The binder covered a mixed surface on a bacterial SCP orthologue domain-containing protein, where a nonpolar patch of proline, tryptophan and alanine lay between acidic side chains and arginines. All structures and binding effects described here were predicted by computation, not measured.

Target sequence: MAVILERDIERGKRAWLSWHEAALKICNSGIEQMQISSSVVQIAPADVALAVRYSLHLLENKAPGTGVEVRVAPWGAVKILEGPASDPHNLTPPDVIELDPEVWLRLSCGITSWNQEKQAGNISACGERDDLSDILPL

Starting minibinder, 88 residues: GRNLAGLSEEEFRSMLDSMRRLLREIARSDSPRAEELRRELRRLIEAFVEKAAKLFGVEEEDFYYGPGSFRALDYLERRGLEIFRRAQ

The two are predicted to dock like this:
Amino acid sequence: MAVILERDIERGKRAWLSWHEAALKICNSGIEQMQISSSVVQIAPADVALAVRYSLHLLENKAPGTGVEVRVAPWGAVKILEGPASDPHNLTPPDVIELDPEVWLRLSCGITSWNQEKQAGNISACGERDDLSDILPL
Amino acid sequence: GRNLAGLSEEEFRSMLDSMRRLLREIARSDSPRAEELRRELRRLIEAFVEKAAKLFGVEEEDFYYGPGSFRALDYLERRGLEIFRRAQ
Repeated sequence: MAVILERDIERGKRAWLSWHEAALKICNSGIEQMQISSSVVQIAPADVALAVRYSLHLLENKAPGTGVEVRVAPWGAVKILEGPASDPHNLTPPDVIELDPEVWLRLSCGITSWNQEKQAGNISACGERDDLSDILPL
Repeated sequence: GRNLAGLSEEEFRSMLDSMRRLLREIARSDSPRAEELRRELRRLIEAFVEKAAKLFGVEEEDFYYGPGSFRALDYLERRGLEIFRRAQ
């Protein structure tokens, strides 16, 4: 199942860019980058969900593969990157990265870095491919 | 608020707690029992998503991953309680 419908891509792009713009205004008002969340970013919940799906769509195009599942529950999930060389026949499930929508949106837009979010305990990851810093922001 | 989109805060918490109880029981169960519990959890998820979509102002189809994990349930609880709090 595609993470975003073709007819929704343009709306998703606008939602993601709007979320980023709103987040930057909040940063400029003095709120810490890590505190930017849906409670302070005044974007409709449906647009937040679509922004997540659009940005996950960007991620899967930037880093195609099936080795790592990135889950941004409840709004979307994609598989990315090749599986590890230690599993050449893909006999095990993908590695899993799991994070909240707002954490994902901050990372996708470059408001926060992977290391900042990981140090804050906001990223749940297991497996060899547990660091997406080289392919973020999108 | 007392009742948003046909759902009280108490009902909202109760539905989340019921799904959490099933997730915990699934984690403790052998395969045949776990499969039975997953079918029950799916029924609860479907009922929850119908009401949650209205509460959050999203479509049922927006629940791509669904509330079938502790992380999803915890996120939805935080967001839902914020909505009820602001309606006061």

Each mutant was compared with the parent sequence, meaning the best design up to that point. The replacement E82L made the modelled interaction much weaker. Binder Glu82, in helix 3, had no lasting contact with the target, yet the leucine mutant could not be placed reliably. The contacts did not explain this loss.

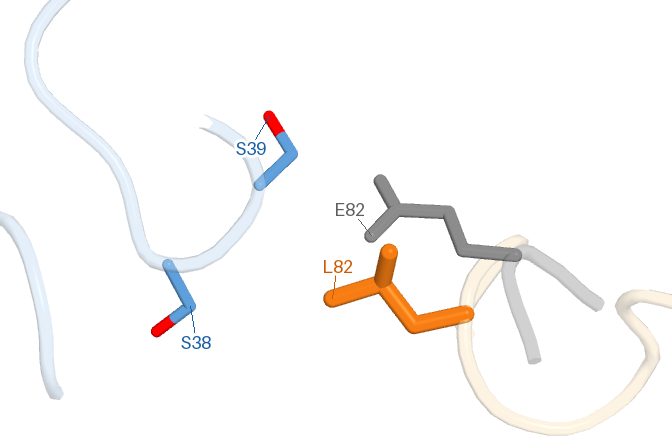
E82L overlaid on the parent's pose near target Ser38 and Ser39, with the old side chain gray, the new one orange and target residues blue. Only one of the repeated predictions is pictured each time, with dashes for its possible hydrogen bonds; the discussion ignores those that don't recur across predictions.

Together, F63L, R71K and Y75F greatly weakened the predicted interaction and left the binding arrangement uncertain. In the parent, loop residue Phe63 lay against target Pro74 and Trp75. From binder helix 3, Arg71 formed a salt bridge with target Asp100, and Tyr75 hydrogen-bonded to target Glu102. Though conservative, the replacements removed an aromatic ring, a guanidinium group and a hydroxyl, any of which may have mattered.

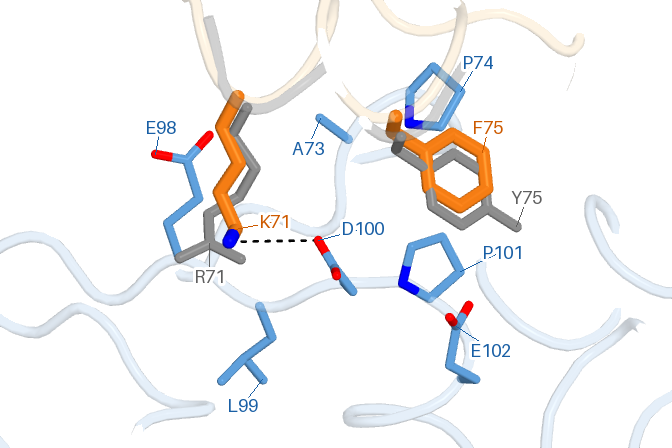
Y75F and R71K with target Pro74, Glu98, Asp100 and Glu102.

The mutant carrying R71Q, R78F and R86Y had a much weaker modelled interaction. Binder Arg71 and Arg78 had both paired with target Asp100; glutamine offered it only a neutral hydrogen bond, and phenylalanine made no stable contact. Binder Arg86 had merely grazed target Ser39. Losing positive charge beside the acidic patch was a plausible cause, although packing also deteriorated elsewhere.

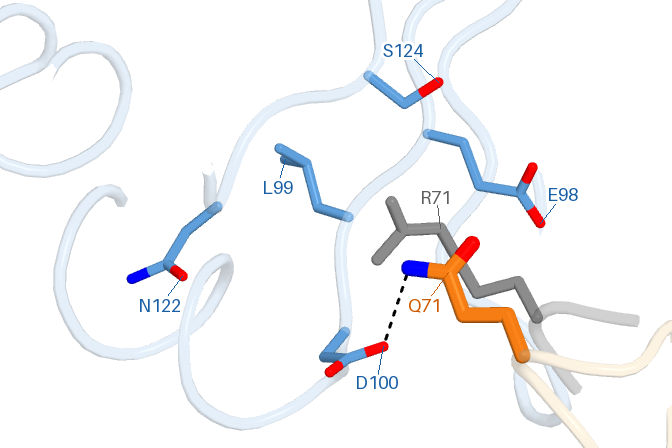
R71Q with target Glu98, Leu99 and Asp100.

With L76P, the predicted interaction became far weaker. Binder Leu76 had rested against target Pro74, and the mutant had no dependable placement. Proline lacks the backbone hydrogen that helices use for hydrogen bonding, so it may have distorted helix 3.

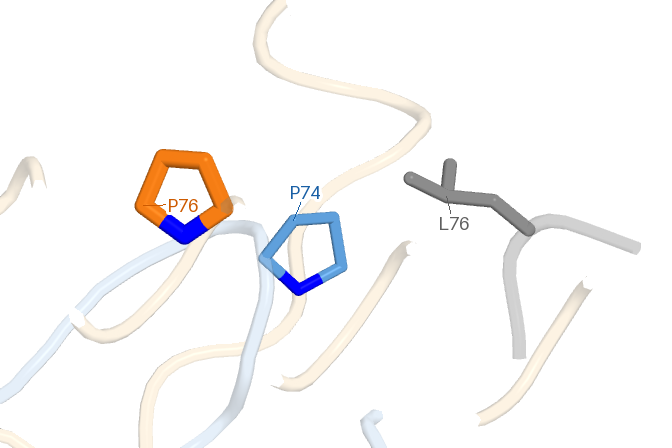
L76P overlaid on the parent's pose beside target Pro74.

Combining D62W, Y65Q and Y75V sharply weakened the modelled interaction, and no clear binding mode emerged. In the binder loop, Asp62 had formed a salt bridge with target Arg53, which tryptophan could not reproduce, while Tyr65 was peripheral. Valine was probably too small to cover target Pro74 and Pro101 as binder Tyr75 had.

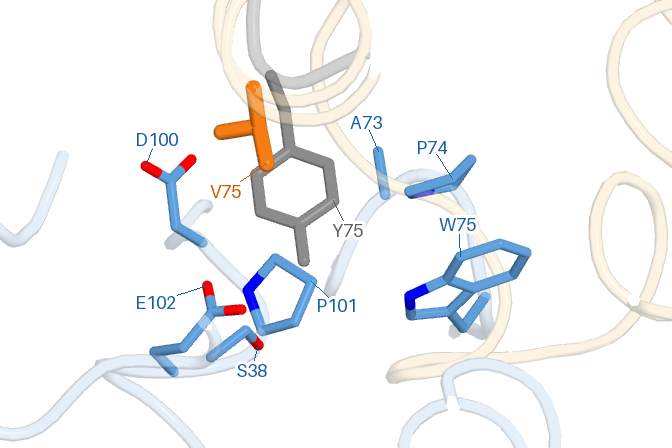
Y75V overlaid on the parent's pose among target Pro74, Pro101 and Glu102.

A much weaker predicted interaction followed R79N. Binder Arg79, in helix 3, had only brushed target Ser38, Ser39 and Glu102, too little to explain why the mutant lacked a well-defined position. Asparagine's poor helix-forming tendency may have contributed.

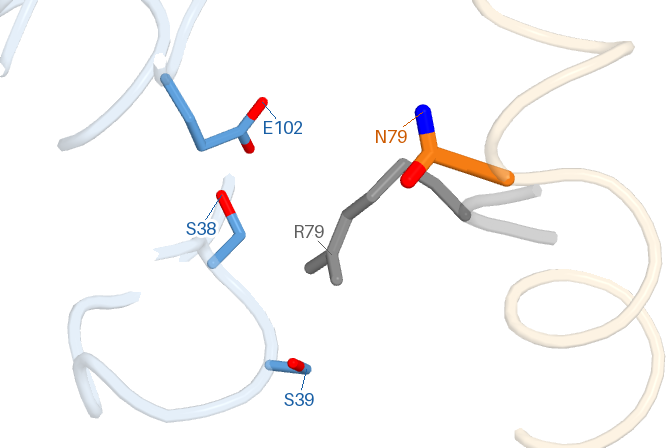
R79N overlaid on the parent's pose near target Ser38, Ser39 and Glu102.

V58Y, D62S and Y75F made the modelled interaction far weaker, leaving the complex poorly defined. Binder loop residue Val58 had nestled among target Pro45, Ala46 and Trp75, where tyrosine may have been too bulky. The mutant also lacked the charge facing target Arg53 and the hydroxyl facing target Glu102, so no single cause could be assigned.

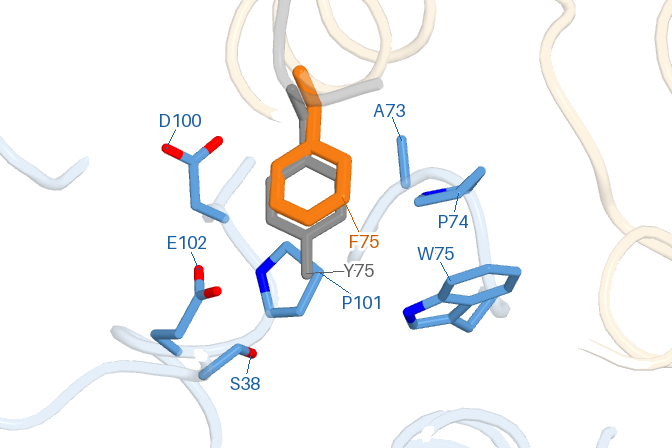
Y75F with target Pro74, Pro101 and Glu102.

The predicted interaction grew weaker with R71V, L76Y and R86Q. Binder Val71 still touched target Glu98 but lost the Leu99 contact and the Asp100 salt bridge. Binder Tyr76 preserved packing against target Pro74, and position 86 had been marginal, making the loss of binder Arg71 the likeliest explanation.

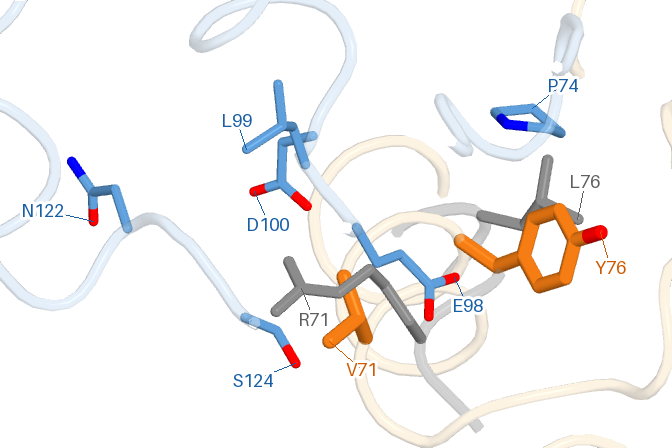
R71V and L76Y with target Pro74, Glu98, Leu99 and Asp100.

G57P, E61D and Y75H produced a much weaker modelled interaction with no trustworthy geometry. In the binder loop, Gly57 had scarcely reached target Ala46, and Glu61 had no persistent partner. Proline may have constrained that loop, or the smaller, more polar histidine may have filled the tyrosine's site poorly.

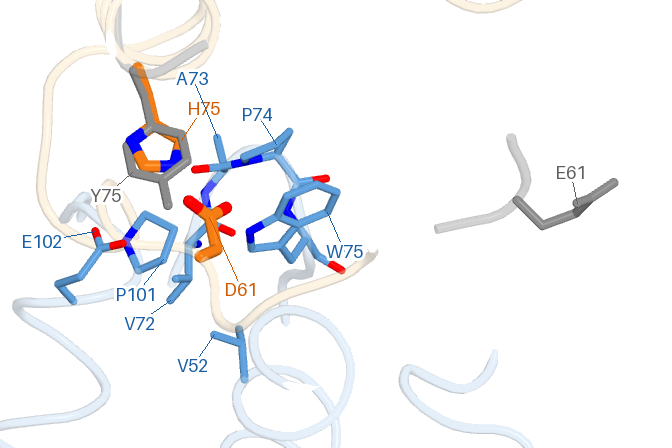
Y75H and E61D overlaid on the parent's pose with target Pro74, Trp75 and Pro101.

R78Q left the predicted interaction essentially unchanged, and the parent sequence was retained. The salt bridge from binder Arg78 to target Asp100 disappeared, while binder Arg79 gained one with target Glu102, perhaps in compensation.

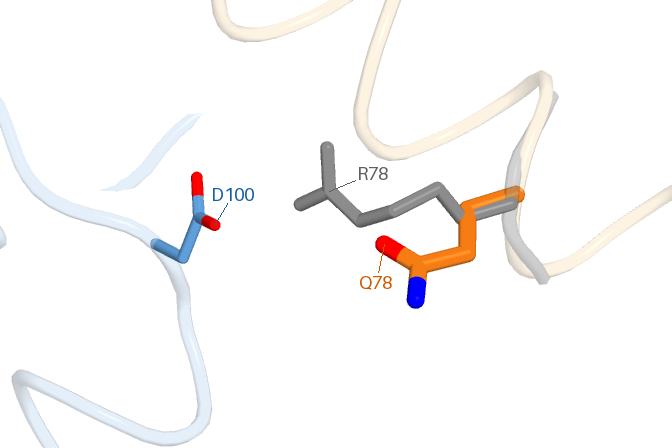
R78Q beside target Asp100.

After A72G, the modelled interaction was about as strong as before, and the replacement was not kept. Alanine and glycine at this helix 3 position both only skimmed target Ala73, suggesting that the methyl group added little.

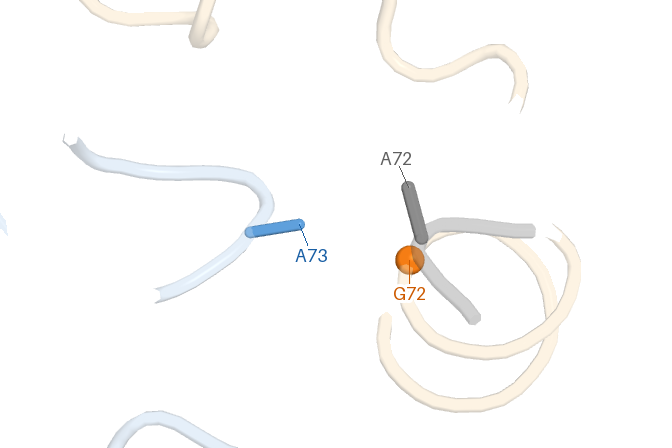
A72G beside target Ala73.

R79V made the modelled interaction stronger and entered the parent sequence. Binder Val79 lightly touched target Pro45, whereas arginine had approached polar residues. Binder Arg71 traded its salt bridge with target Asp100 for a hydrogen bond to the target's Asn122 backbone, and binder Tyr75 switched its hydrogen bond from target Glu102 to Trp75. Given the asparagine result, the benefit probably involved valine's nonpolar character rather than charge removal alone.

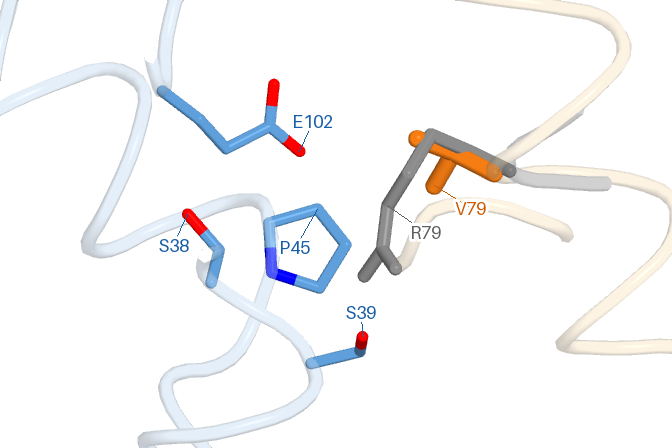
R79V with target Ser38, Ser39, Pro45 and Glu102.

With S29A, E59R and P67H, the predicted interaction grew stronger, and all were carried forward. Binder loop residue Arg59 formed a salt bridge with target Asp8, despite the nearby positive charges of target Arg7 and Arg11, and binder Glu61 paired with that same Arg7. Binder Ala29 made no regular contact, while His67 lay against the target's Arg71 as proline had. The new charge pairs offered a likely explanation, although no replacement was tested alone.

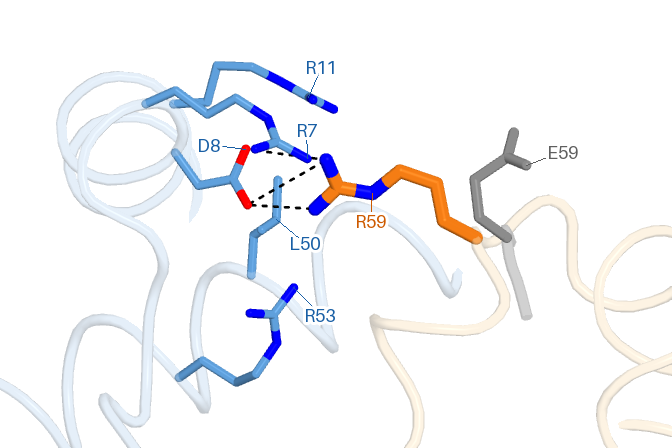
E59R with target Arg7, Asp8, Arg11 and Arg53.

Y64D had little effect on the modelled interaction and was set aside. Aspartate at this binder loop position lost tyrosine's hydrogen bond to target Glu69 and its packing against target Trp75 and Ala77. The main-chain hydrogen bond with target Pro74 survived, suggesting that the backbone mattered more here than the ring.

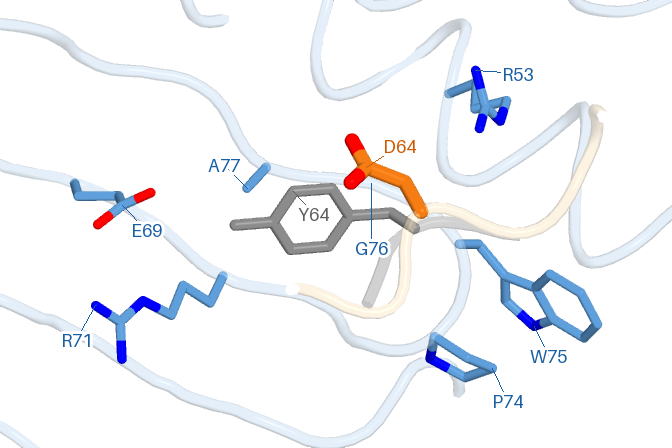
Y64D with target Glu69, Pro74, Trp75, Gly76 and Ala77.

G57F, R71K and R86Q weakened the predicted interaction. Binder Lys71 kept the packing and the salt bridge with target Asp100 but lost arginine's hydrogen bond to target Ser124. Binder positions 57 and 86 hardly engaged the target, so charge alone may not have sufficed at position 71, though losing a flexible glycine could also have hurt.

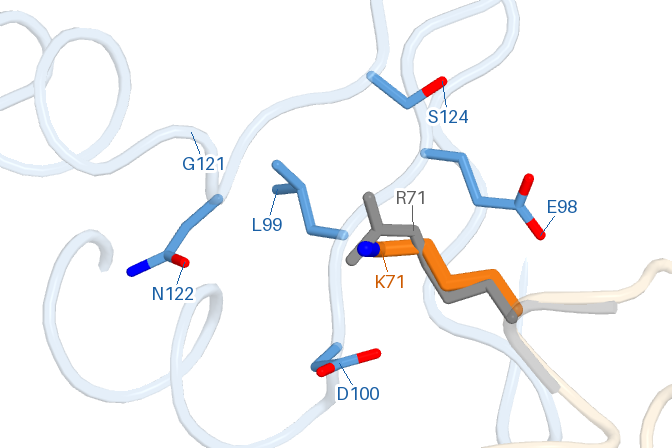
R71K with target Glu98, Asp100 and Ser124.

The modelled interaction was far weaker for A72M, Y75Q and R86F, and the binder's position became uncertain. Glutamine removed the ring that binder Tyr75 had laid against target Pro74, Trp75, Pro101 and Glu102, while methionine may have crowded target Ala73. Binder Arg86 had been at the fringe of the interface.

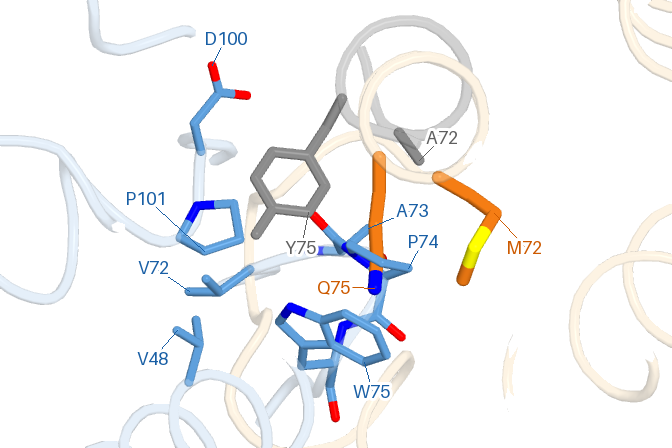
Y75Q and A72M overlaid on the parent's pose near target Ala73, Pro74, Trp75 and Pro101.

Y64D, Y65L and G66R together strengthened the predicted interaction and joined the parent sequence. Binder Asp64 kept the main-chain bond to target Pro74 and hydrogen-bonded to the backbone of target Ala77. Binder Leu65 took over tyrosine's packing against target Pro74, and Arg66 just reached target Ala77. Because Y64D alone had been neutral, the gain apparently required one or both neighbouring replacements, perhaps through a change in loop shape.

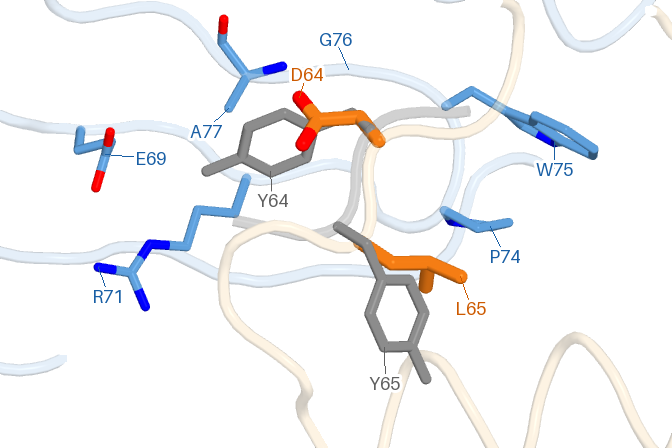
Y64D and Y65L with target Pro74, Trp75, Gly76 and Ala77.

The modelled interaction held roughly level with S18R, S31G and E61S, which were not adopted. Binder positions 18 and 31, in helices 1 and 2, did not engage the target. Binder Glu61 had been attracted to target Arg7 but also lay near the like charge of target Asp8, so serine may have removed offsetting effects.

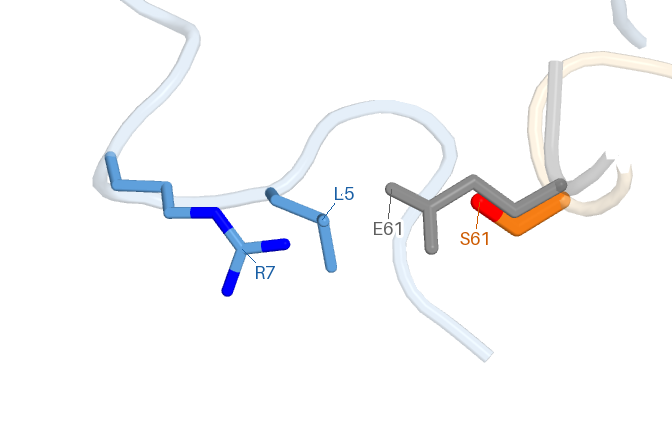
E61S with target Leu5 and Arg7.

D62E, R66F and R78Y gave a weaker predicted interaction. The longer binder Glu62 kept the salt bridge to target Arg53 but lost the backbone hydrogen bond, and Phe66 found no stable partner. Binder Tyr78 exchanged salt bridges with target Asp100 and Glu102 for a hydrogen bond to target Ser39. Binder Phe56 and Val58 also left target Pro45, and these effects could not be separated.

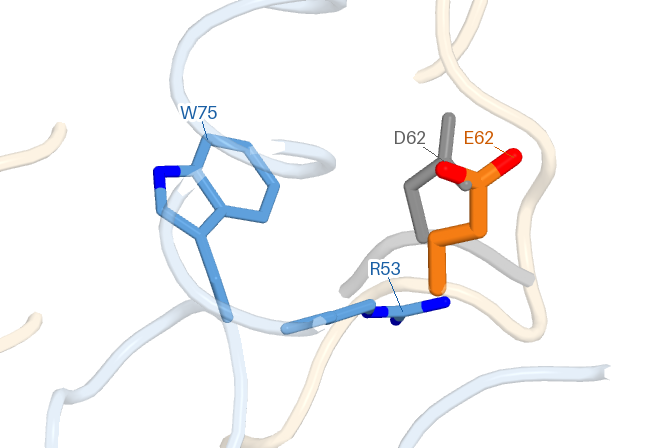
D62E with target Arg53 and Trp75.

The best design carried S29A, E59R, Y64D, Y65L, G66R, P67H and R79V, and its modelled interaction was much stronger than that of the starting design.

Final sequence: GRNLAGLSEEEFRSMLDSMRRLLREIARADSPRAEELRRELRRLIEAFVEKAAKLFGVREEDFDLRHGSFRALDYLERVGLEIFRRAQ

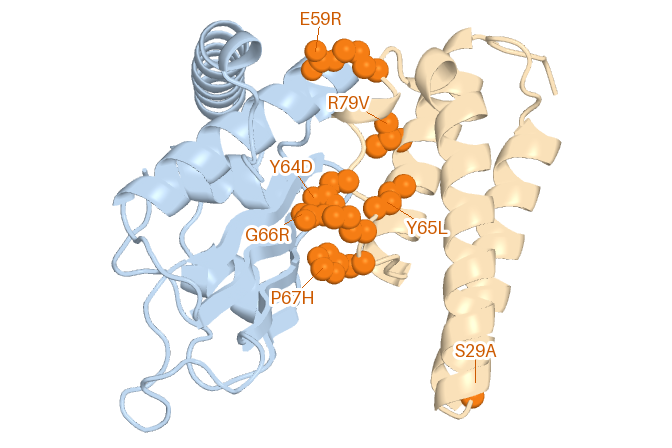
The final complex, with the target pale blue, the binder pale orange and side chains that differ from the start as orange spheres.

Overall, the predictions favored nonpolar coverage of target Pro45, Pro74 and Trp75, supplied by binder Phe56, Val58, Phe63, Leu65, Tyr75 and Leu76. Around this patch, they favored binder Arg71 facing target Asp100 and Ser124, binder Asp62 facing target Arg53, and a backbone at binder position 64 that hydrogen-bonded to target Pro74. A small nonpolar side chain suited binder position 79, and arginine at 59 probably helped opposite target Asp8. Every mutant that replaced binder Asp62, Arg71 or Tyr75 had a weaker predicted interaction, even with similar side chains, although each carried other replacements too. In helix 3, the predictions argued directly against proline at 76, asparagine at 79 and leucine at 82.